# Minibinder design against a Pedobacter DUF2007 domain-containing protein

Target sequence: MLLYNFNINTYKVDVTAEVENEYHVSLDGVYAGIIFPKFIDEPPFMIWKTNDLIAEDLVQKIGAAIEDEDE

Starting binder (92 residues): GIRLELEYAMKNGEVEIYAKDSEEVREILEEVKDFAREEYKKVLALYVFERDGIRYLVVRGVDKDNRLHKIVVRAIKVGESYKLILEKKRLN

Predicted starting complex, target first:
């Protein structure tokens, strides 16, 4: 299981991943949903997406934090 | 292919790979993905992104002993060709 934790805006963000490219997000201890990478054929080759009710700006910030931790 | 370079990196932690153009970069990254799916019993993360002109491939996988590993490939343009730096790290 992958574990990430960081602070974004005023949230304590916790992310877990047990399935490939499925990132489960909790905000201040409350489950918010899944974010995932969507691959594209031209730069930047990937964008972060959600099918859940998570603000797009927050999804992008969480995705960038995951990238920062992983790179 | 780059199978020998990948096995070298698994043993030594790092390898550099030459690519003549962007198409070859893509092909090499696909080979790394395929290698990771053979090497690890479970892949938890596998994605490509570009930041500041550098293309990254990140793989996070679990080996047969349940140890977490990370492979990061950075494709850096040098003139008209590319230098790919592949690093492998065992994590907790």
């Amino acid at each position: 299981m992958l574990l990430y934790n960081f602070n974004i805006n005023t949230y304590k963000v916790d992310v877990t991943a047990e399935v490939e490219n499925e990132y489960h997000v909790s905000l201040d201890g409350v489950y918010a949903g899944i974010i995932f990478p969507k691959f594209i054929d031209e730069p930047p080759f990937m964008i972060w997406k959600t099918n859940d009710l998570i603000a797009e700006d927050l999804v992008q910030k969480i995705g960038a934090a995951i990238e920062d931790e992983d790179e | 292919g780059i199978r020998l370079e990948l096995e070298y990196a698994m043993k030594n932690g790092e390898v550099e790979i030459y690519a003549k153009d962007s198409e070859e970069v893509r092909e090499i990254l696909e080979e790394v993905k395929d290698f990771a799916r053979e090497e690890y019993k479970k892949v938890l993360a596998l994605y490509v992104f570009e930041r500041d002109g550098i293309r990254y491939l990140v793989v996070r996988g679990v080996d047969k002993d349940n140890r977490l590993h990370k492979i990061v490939v950075r494709a850096i343009k040098v003139g008209e060709s590319y230098k790919l730096i592949l690093e492998k790290k065992r994590l907790n």

The site spanned the target's N-terminal strand (M1–Y4), its E18–N21 loop, a hydrophobic patch around F39 and P43–M46, and an acidic helix end (E67–E71). The binder faced it mainly with strands 2, 3 and 4. All structures and binding changes here came from computational prediction, and none was measured. Mutations always refer to the binder.

## Strand 2 and the target's P43–F45 loop

The first mutant combined A45L and E50D. A45 had grazed target L2 and Y23, while E50 lay against target P43–F45 and shared a backbone hydrogen bond with P44. All told, the mutant was predicted to bind more weakly than the starting design. L45 reached target L3, Y4 and Y23, but D50 nearly let go of the loop, which may have outweighed that gain.

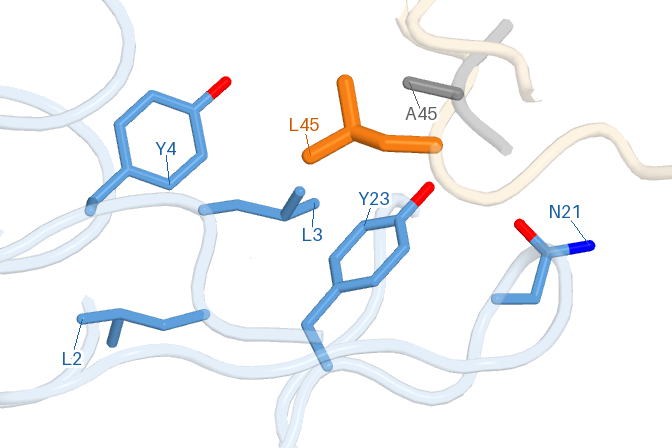
A45L near target L3, Y4 and Y23, with the old side chain gray, the new one orange and target residues blue. Only one of the repeated predictions is pictured each time, with dashes for its possible hydrogen bonds; a bond that most other predictions lack is treated as absent in the text.

V48G, F49Y and R51L replaced residues that touched target F45, contacted target M46 and E67, and formed salt bridges with target E67, D68 and E71, respectively. Predicted binding was diminished. Y49 added a hydrogen bond to target E71, but G48 made only glancing contact and L51 lost the salt bridges. Removing a positive charge beside so many acids was a likely cost.

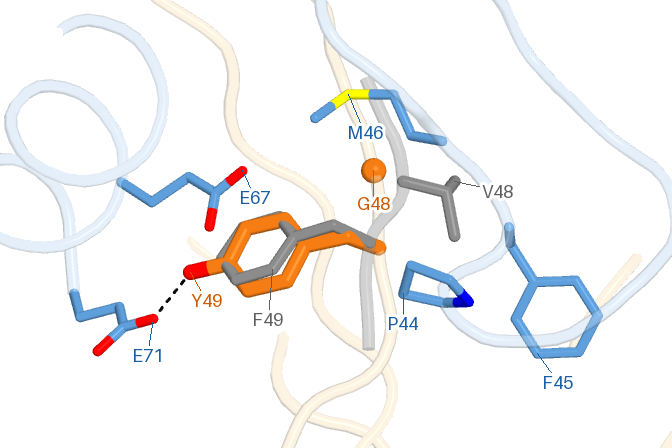
F49Y and V48G near target F45, M46, E67 and E71.

E50S, at the same loop contact, was paired with S81G, away from the interface. This mutant outperformed the starting design in the prediction and became the current lead. Neither new residue held a steady contact, though binder L68 gained one with target L3. Shedding a negative charge near an acidic target may have helped, but neither mutation was tested alone.

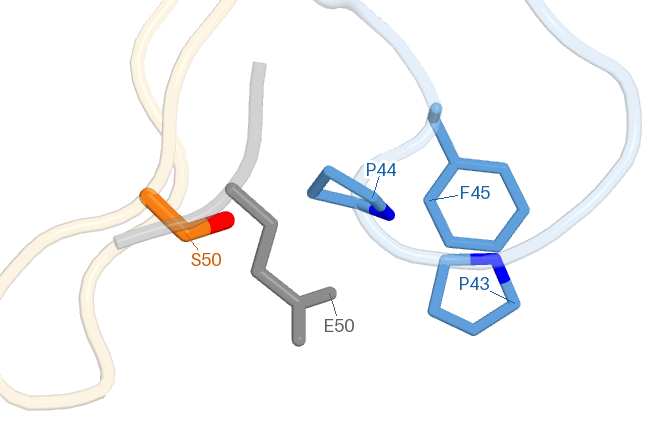
E50S beside target P43, P44 and F45.

## Around the target's E20–N21 loop and helix end

L46A came with L4P and R67K. Only L46 had touched the target, resting on E20 and hydrogen bonding to N21 through its backbone. The mutant was predicted to bind no differently from the current lead and was not kept. A46 retained both contacts, suggesting that they did not require a long side chain.

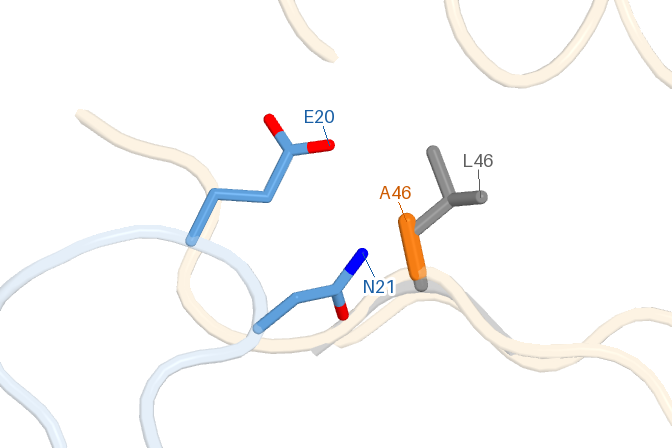
L46A beside target E20 and N21.

V43M, R51K and V58R altered a contact and backbone hydrogen bond with target E20, the salt bridges to the helix end, and a contact with target D70, respectively. The mutant fell far short of the current lead in predicted binding. No reliable complex emerged. Larger residues may have crowded the two valine sites, or lysine may have bridged the acids less well than arginine.

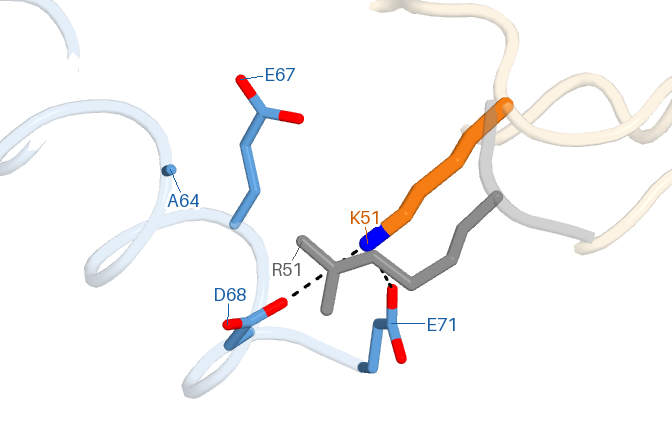
R51K near target E67, D68 and E71.

L46M, Y56I and L68I changed residues touching target E20 and N21, target E71, and target M1 and L3, respectively. The mutant was modelled as strongly affinity-lowering. The backbone of M46 bonded to target Y23 instead of N21, I56 only brushed E71, and I68 lost L3. Binder R60 also lost its hydrogen bond to target Y4, so the damage appeared spread across the interface.

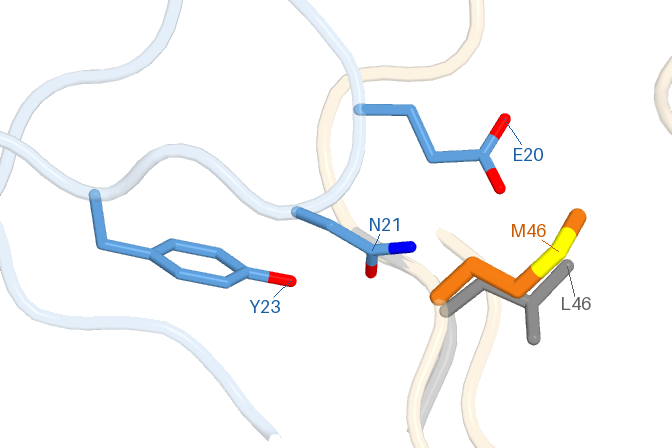
L46M near target E20, N21 and Y23.

L46A, at the E20–N21 contact, was next paired with V32T, a helix position with no steady target contact. All told, this mutant was expected to bind more weakly. A46 kept its bond to N21 but lost E20, and binder L44 slipped off target L3 and A17. A polar threonine may have unsettled the binder's helix, though the contacts did not establish that.

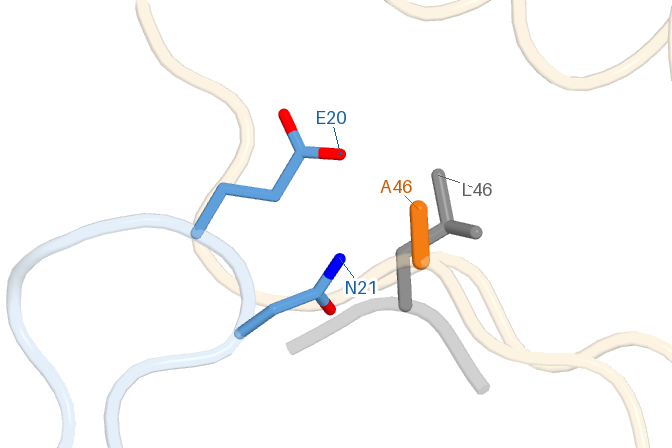
L46A next to target E20 and N21.

L46A was then combined with V48Q and V72L. V48 had rested on target F39 and M46, and V72 had skimmed target D70. Predicted binding was enhanced, and this mutant became the current lead. A46 kept both loop contacts, Q48 touched the hydrophobic patch only lightly, and L72 reached target E71. Binder K70 also regained a hydrogen bond to the backbone of target D70. Leucine's longer reach plausibly helped, while L46A, now seen with three different outcomes, could not be credited on its own.

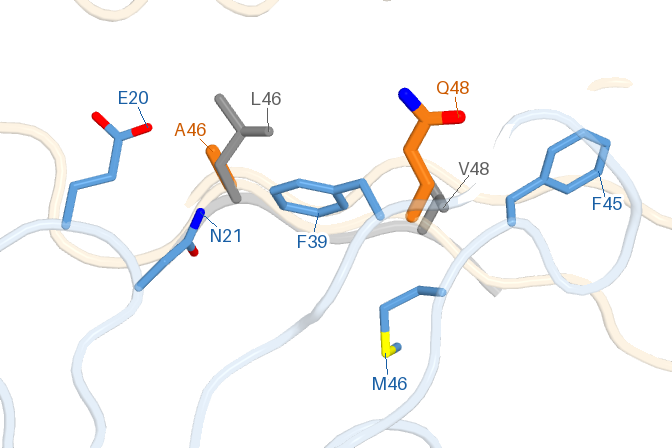
L46A and V48Q with target E20, N21, F39, F45 and M46.

A46M and K70H changed the E20–N21 contact and the lysine that lay against target D70 and bonded to its backbone. The mutant greatly underperformed the current lead in the prediction. Both new residues kept those contacts, and binder Y47 lost a hydrogen bond to the backbone of target I66. The contacts explained little, but mostly neutral histidine probably suited this acidic region less well than lysine.

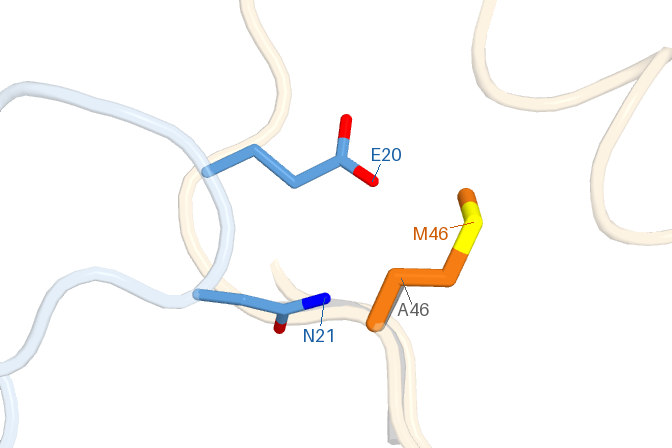
A46M beside target E20 and N21.

## The acidic patch and the target's N-terminal strand

S50R, R51Y and R55K came together. In the current lead, S50 lay against target P44 and F45 with a backbone hydrogen bond to P44, R51 bridged the acids, and R55 touched target F45. The mutant was predicted to be a much weaker binder, and it could not be placed reliably on the target. Tyrosine could not replace R51's charge, a likely contributor.

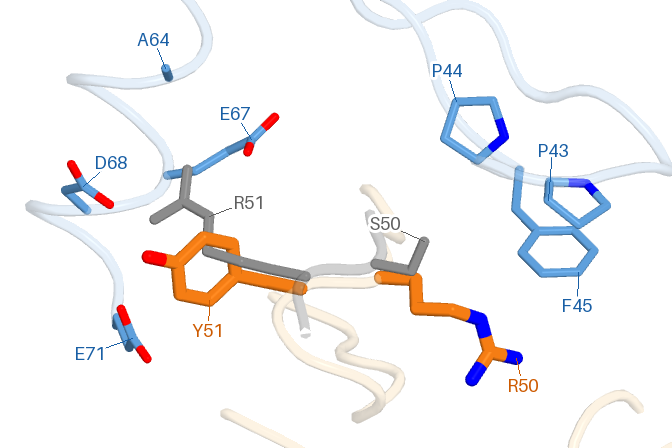
R51Y and S50R near target P43–F45, E67, D68 and E71.

N66S, K70Y and L72F replaced a faint contact with target M1 and firmer ones with target D70 and E71, respectively. Predicted binding fell far below that of the current lead, with no trustworthy arrangement of the complex. Two aromatic rings and one less positive charge probably fitted the acidic helix end poorly.

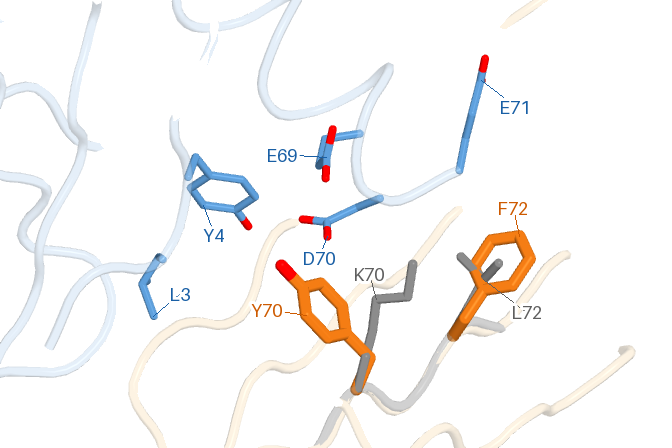
K70Y and L72F near target E69, D70 and E71, with the mutant laid onto the earlier design's pose.

L44Q and A45R changed adjacent residues. L44 had nestled against target M1, L3, A17 and E18, with a backbone hydrogen bond to N21, and A45 touched target Y23. The mutant was modelled as sharply affinity-lowering, and its docking was too uncertain to read. A polar amide and a long charged side chain were probably ill suited to this largely nonpolar spot.

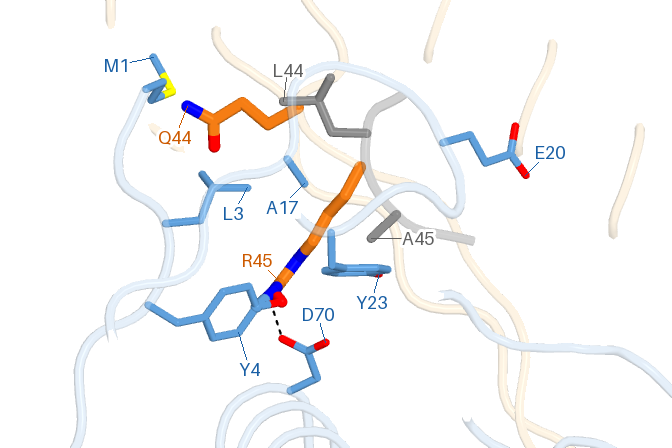
L44Q and A45R near target M1, L3, A17 and Y23.

R60H and K70R both altered contacts with target D70. R60 had formed a salt bridge to it and hydrogen bonded to target Y4 and the L3 backbone, while K70 bonded to the D70 backbone. All told, the mutant was predicted to bind far more weakly. H60 touched Y4 and hydrogen bonded to D70 but lost the salt bridge and both N-terminal bonds, and R70 bonded to the backbone of target E69 instead. Histidine seemed unable to tie the two regions together as arginine had.

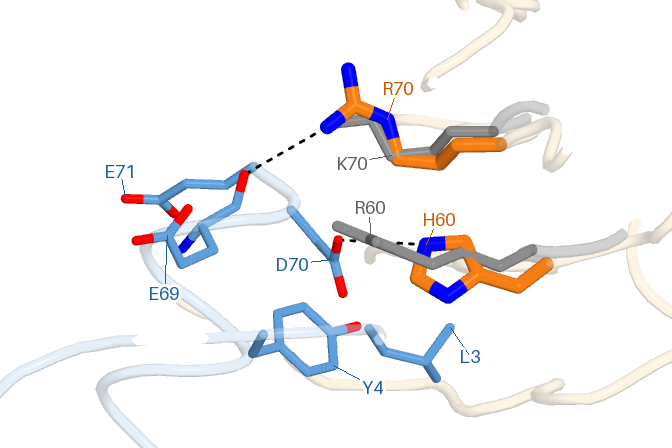
R60H and K70R near target L3, Y4, E69 and D70.

L44F and V58I enlarged the residue beside target M1, L3 and A17 and the one against target D70. Predicted binding was reduced. I58 kept its contact, but F44 gave up L3 and A17 while gaining target L2. Binder V62 and L68 also lost contacts with target M1 and L3, respectively, suggesting that the ring displaced the N-terminal strand.

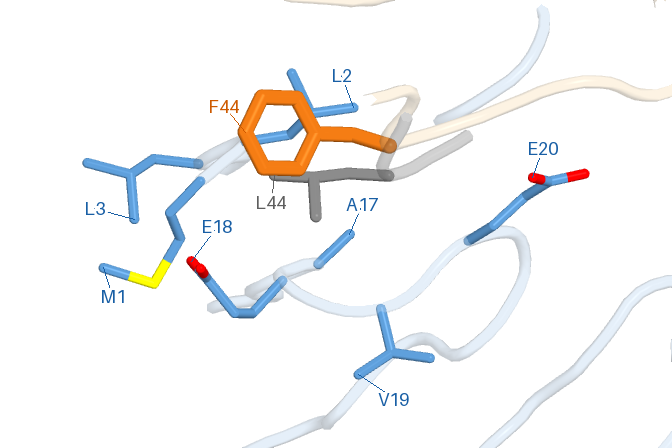
L44F among target M1, L2, L3, A17 and E18.

## Outer positions and the target's E18–N21 loop

L4P, Y18E and K33A changed binder residues with no steady target contact. The mutant surpassed the current lead in predicted binding and replaced it. The new residues made no steady contacts either, so the interface did not explain the gain. An effect on the binder's own fold was possible.

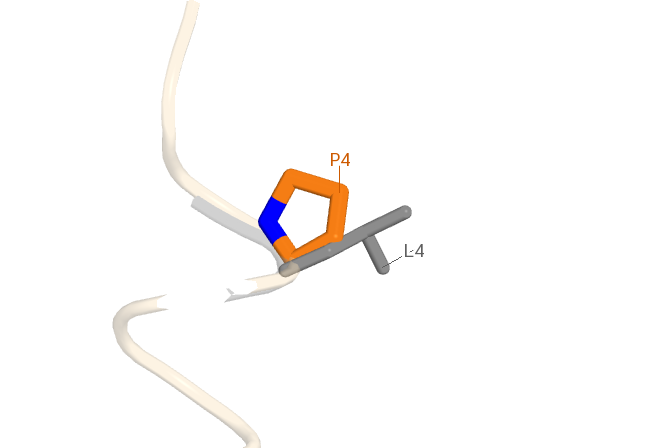
L4P, with no target residue close enough to be drawn.

K42R and V43L altered a salt bridge with target E18 and a contact with target E20. The mutant was predicted to be a weaker binder than the current lead. Both interactions survived, and each position added a hydrogen bond to the loop's backbone. However, binder L44 lost its bond to target N21, and R60 and L68 lost their links to target L3. A closer grip on the loop may have pulled neighboring contacts out of place.

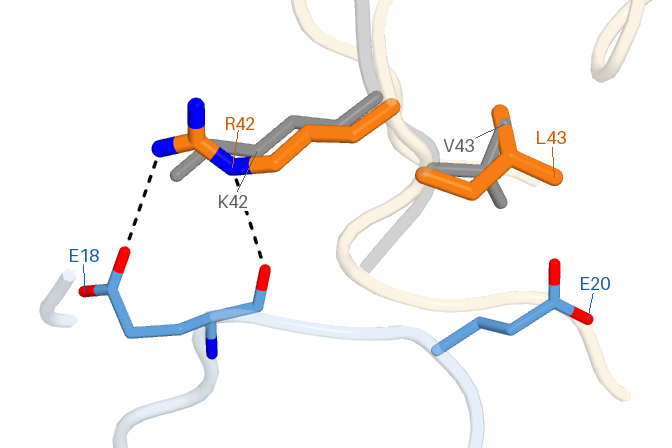
V43L and K42R beside target E18 and E20.

A46S and L68D changed the residues touching target E20 and N21 and target M1 and L3, respectively. The mutant underperformed the current lead in the prediction. S46 kept its contacts, but D68 held none steadily, and binder R60 lost target Y4. Putting a carboxylate beside the nonpolar M1 and L3 was the likelier cause.

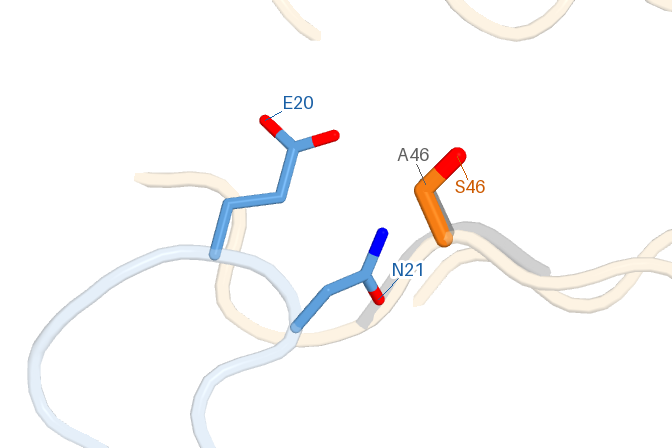
A46S beside target E20 and N21.

## What the target wants from a binder

The best design carried L4P, Y18E, K33A, L46A, V48Q, E50S, V72L and S81G. It had a confidently modelled interface and was predicted to bind far better than the start.

Final binder: GIRPELEYAMKNGEVEIEAKDSEEVREILEEVADFAREEYKKVLAAYQFSRDGIRYLVVRGVDKDNRLHKILVRAIKVGEGYKLILEKKRLN

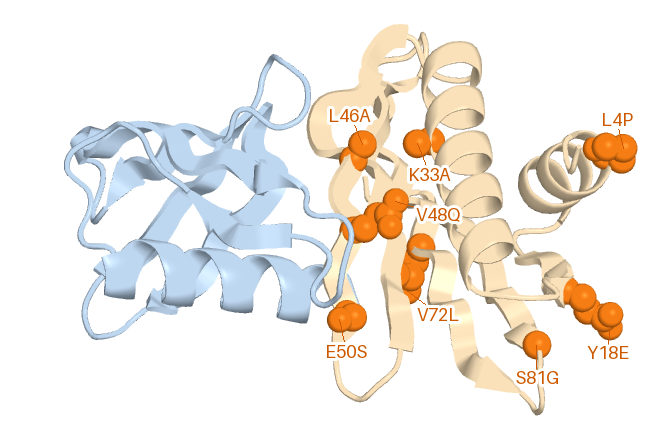
The final complex, with the target pale blue, the binder pale orange and side chains that differ from the start shown as orange spheres.

Because mutations came in groups, preferences at single positions remained inferences. The predictions favored positive side chains facing the target's acids: binder R51 at E67, D68 and E71, R60 and K70 at D70, and R37 and K42 at E20 and E18. They also favored leucines at binder 44 and 68 against the nonpolar N-terminal strand, small residues at 45, 46 and 50, valines at 43 and 58, and leucine at 72. Binder Y47, never mutated, linked target M46, W48 and I66 with D70, and Y56 rested on target E71.

The predictions disfavored mutants that removed the charge at binder 51, 60 or 70, put polar residues at 44 or 68, placed methionine at 46, or added bulk at 43–45 or 58. New local contacts were a poor guide when neighboring ones were lost, especially those with target L3, Y4 and N21.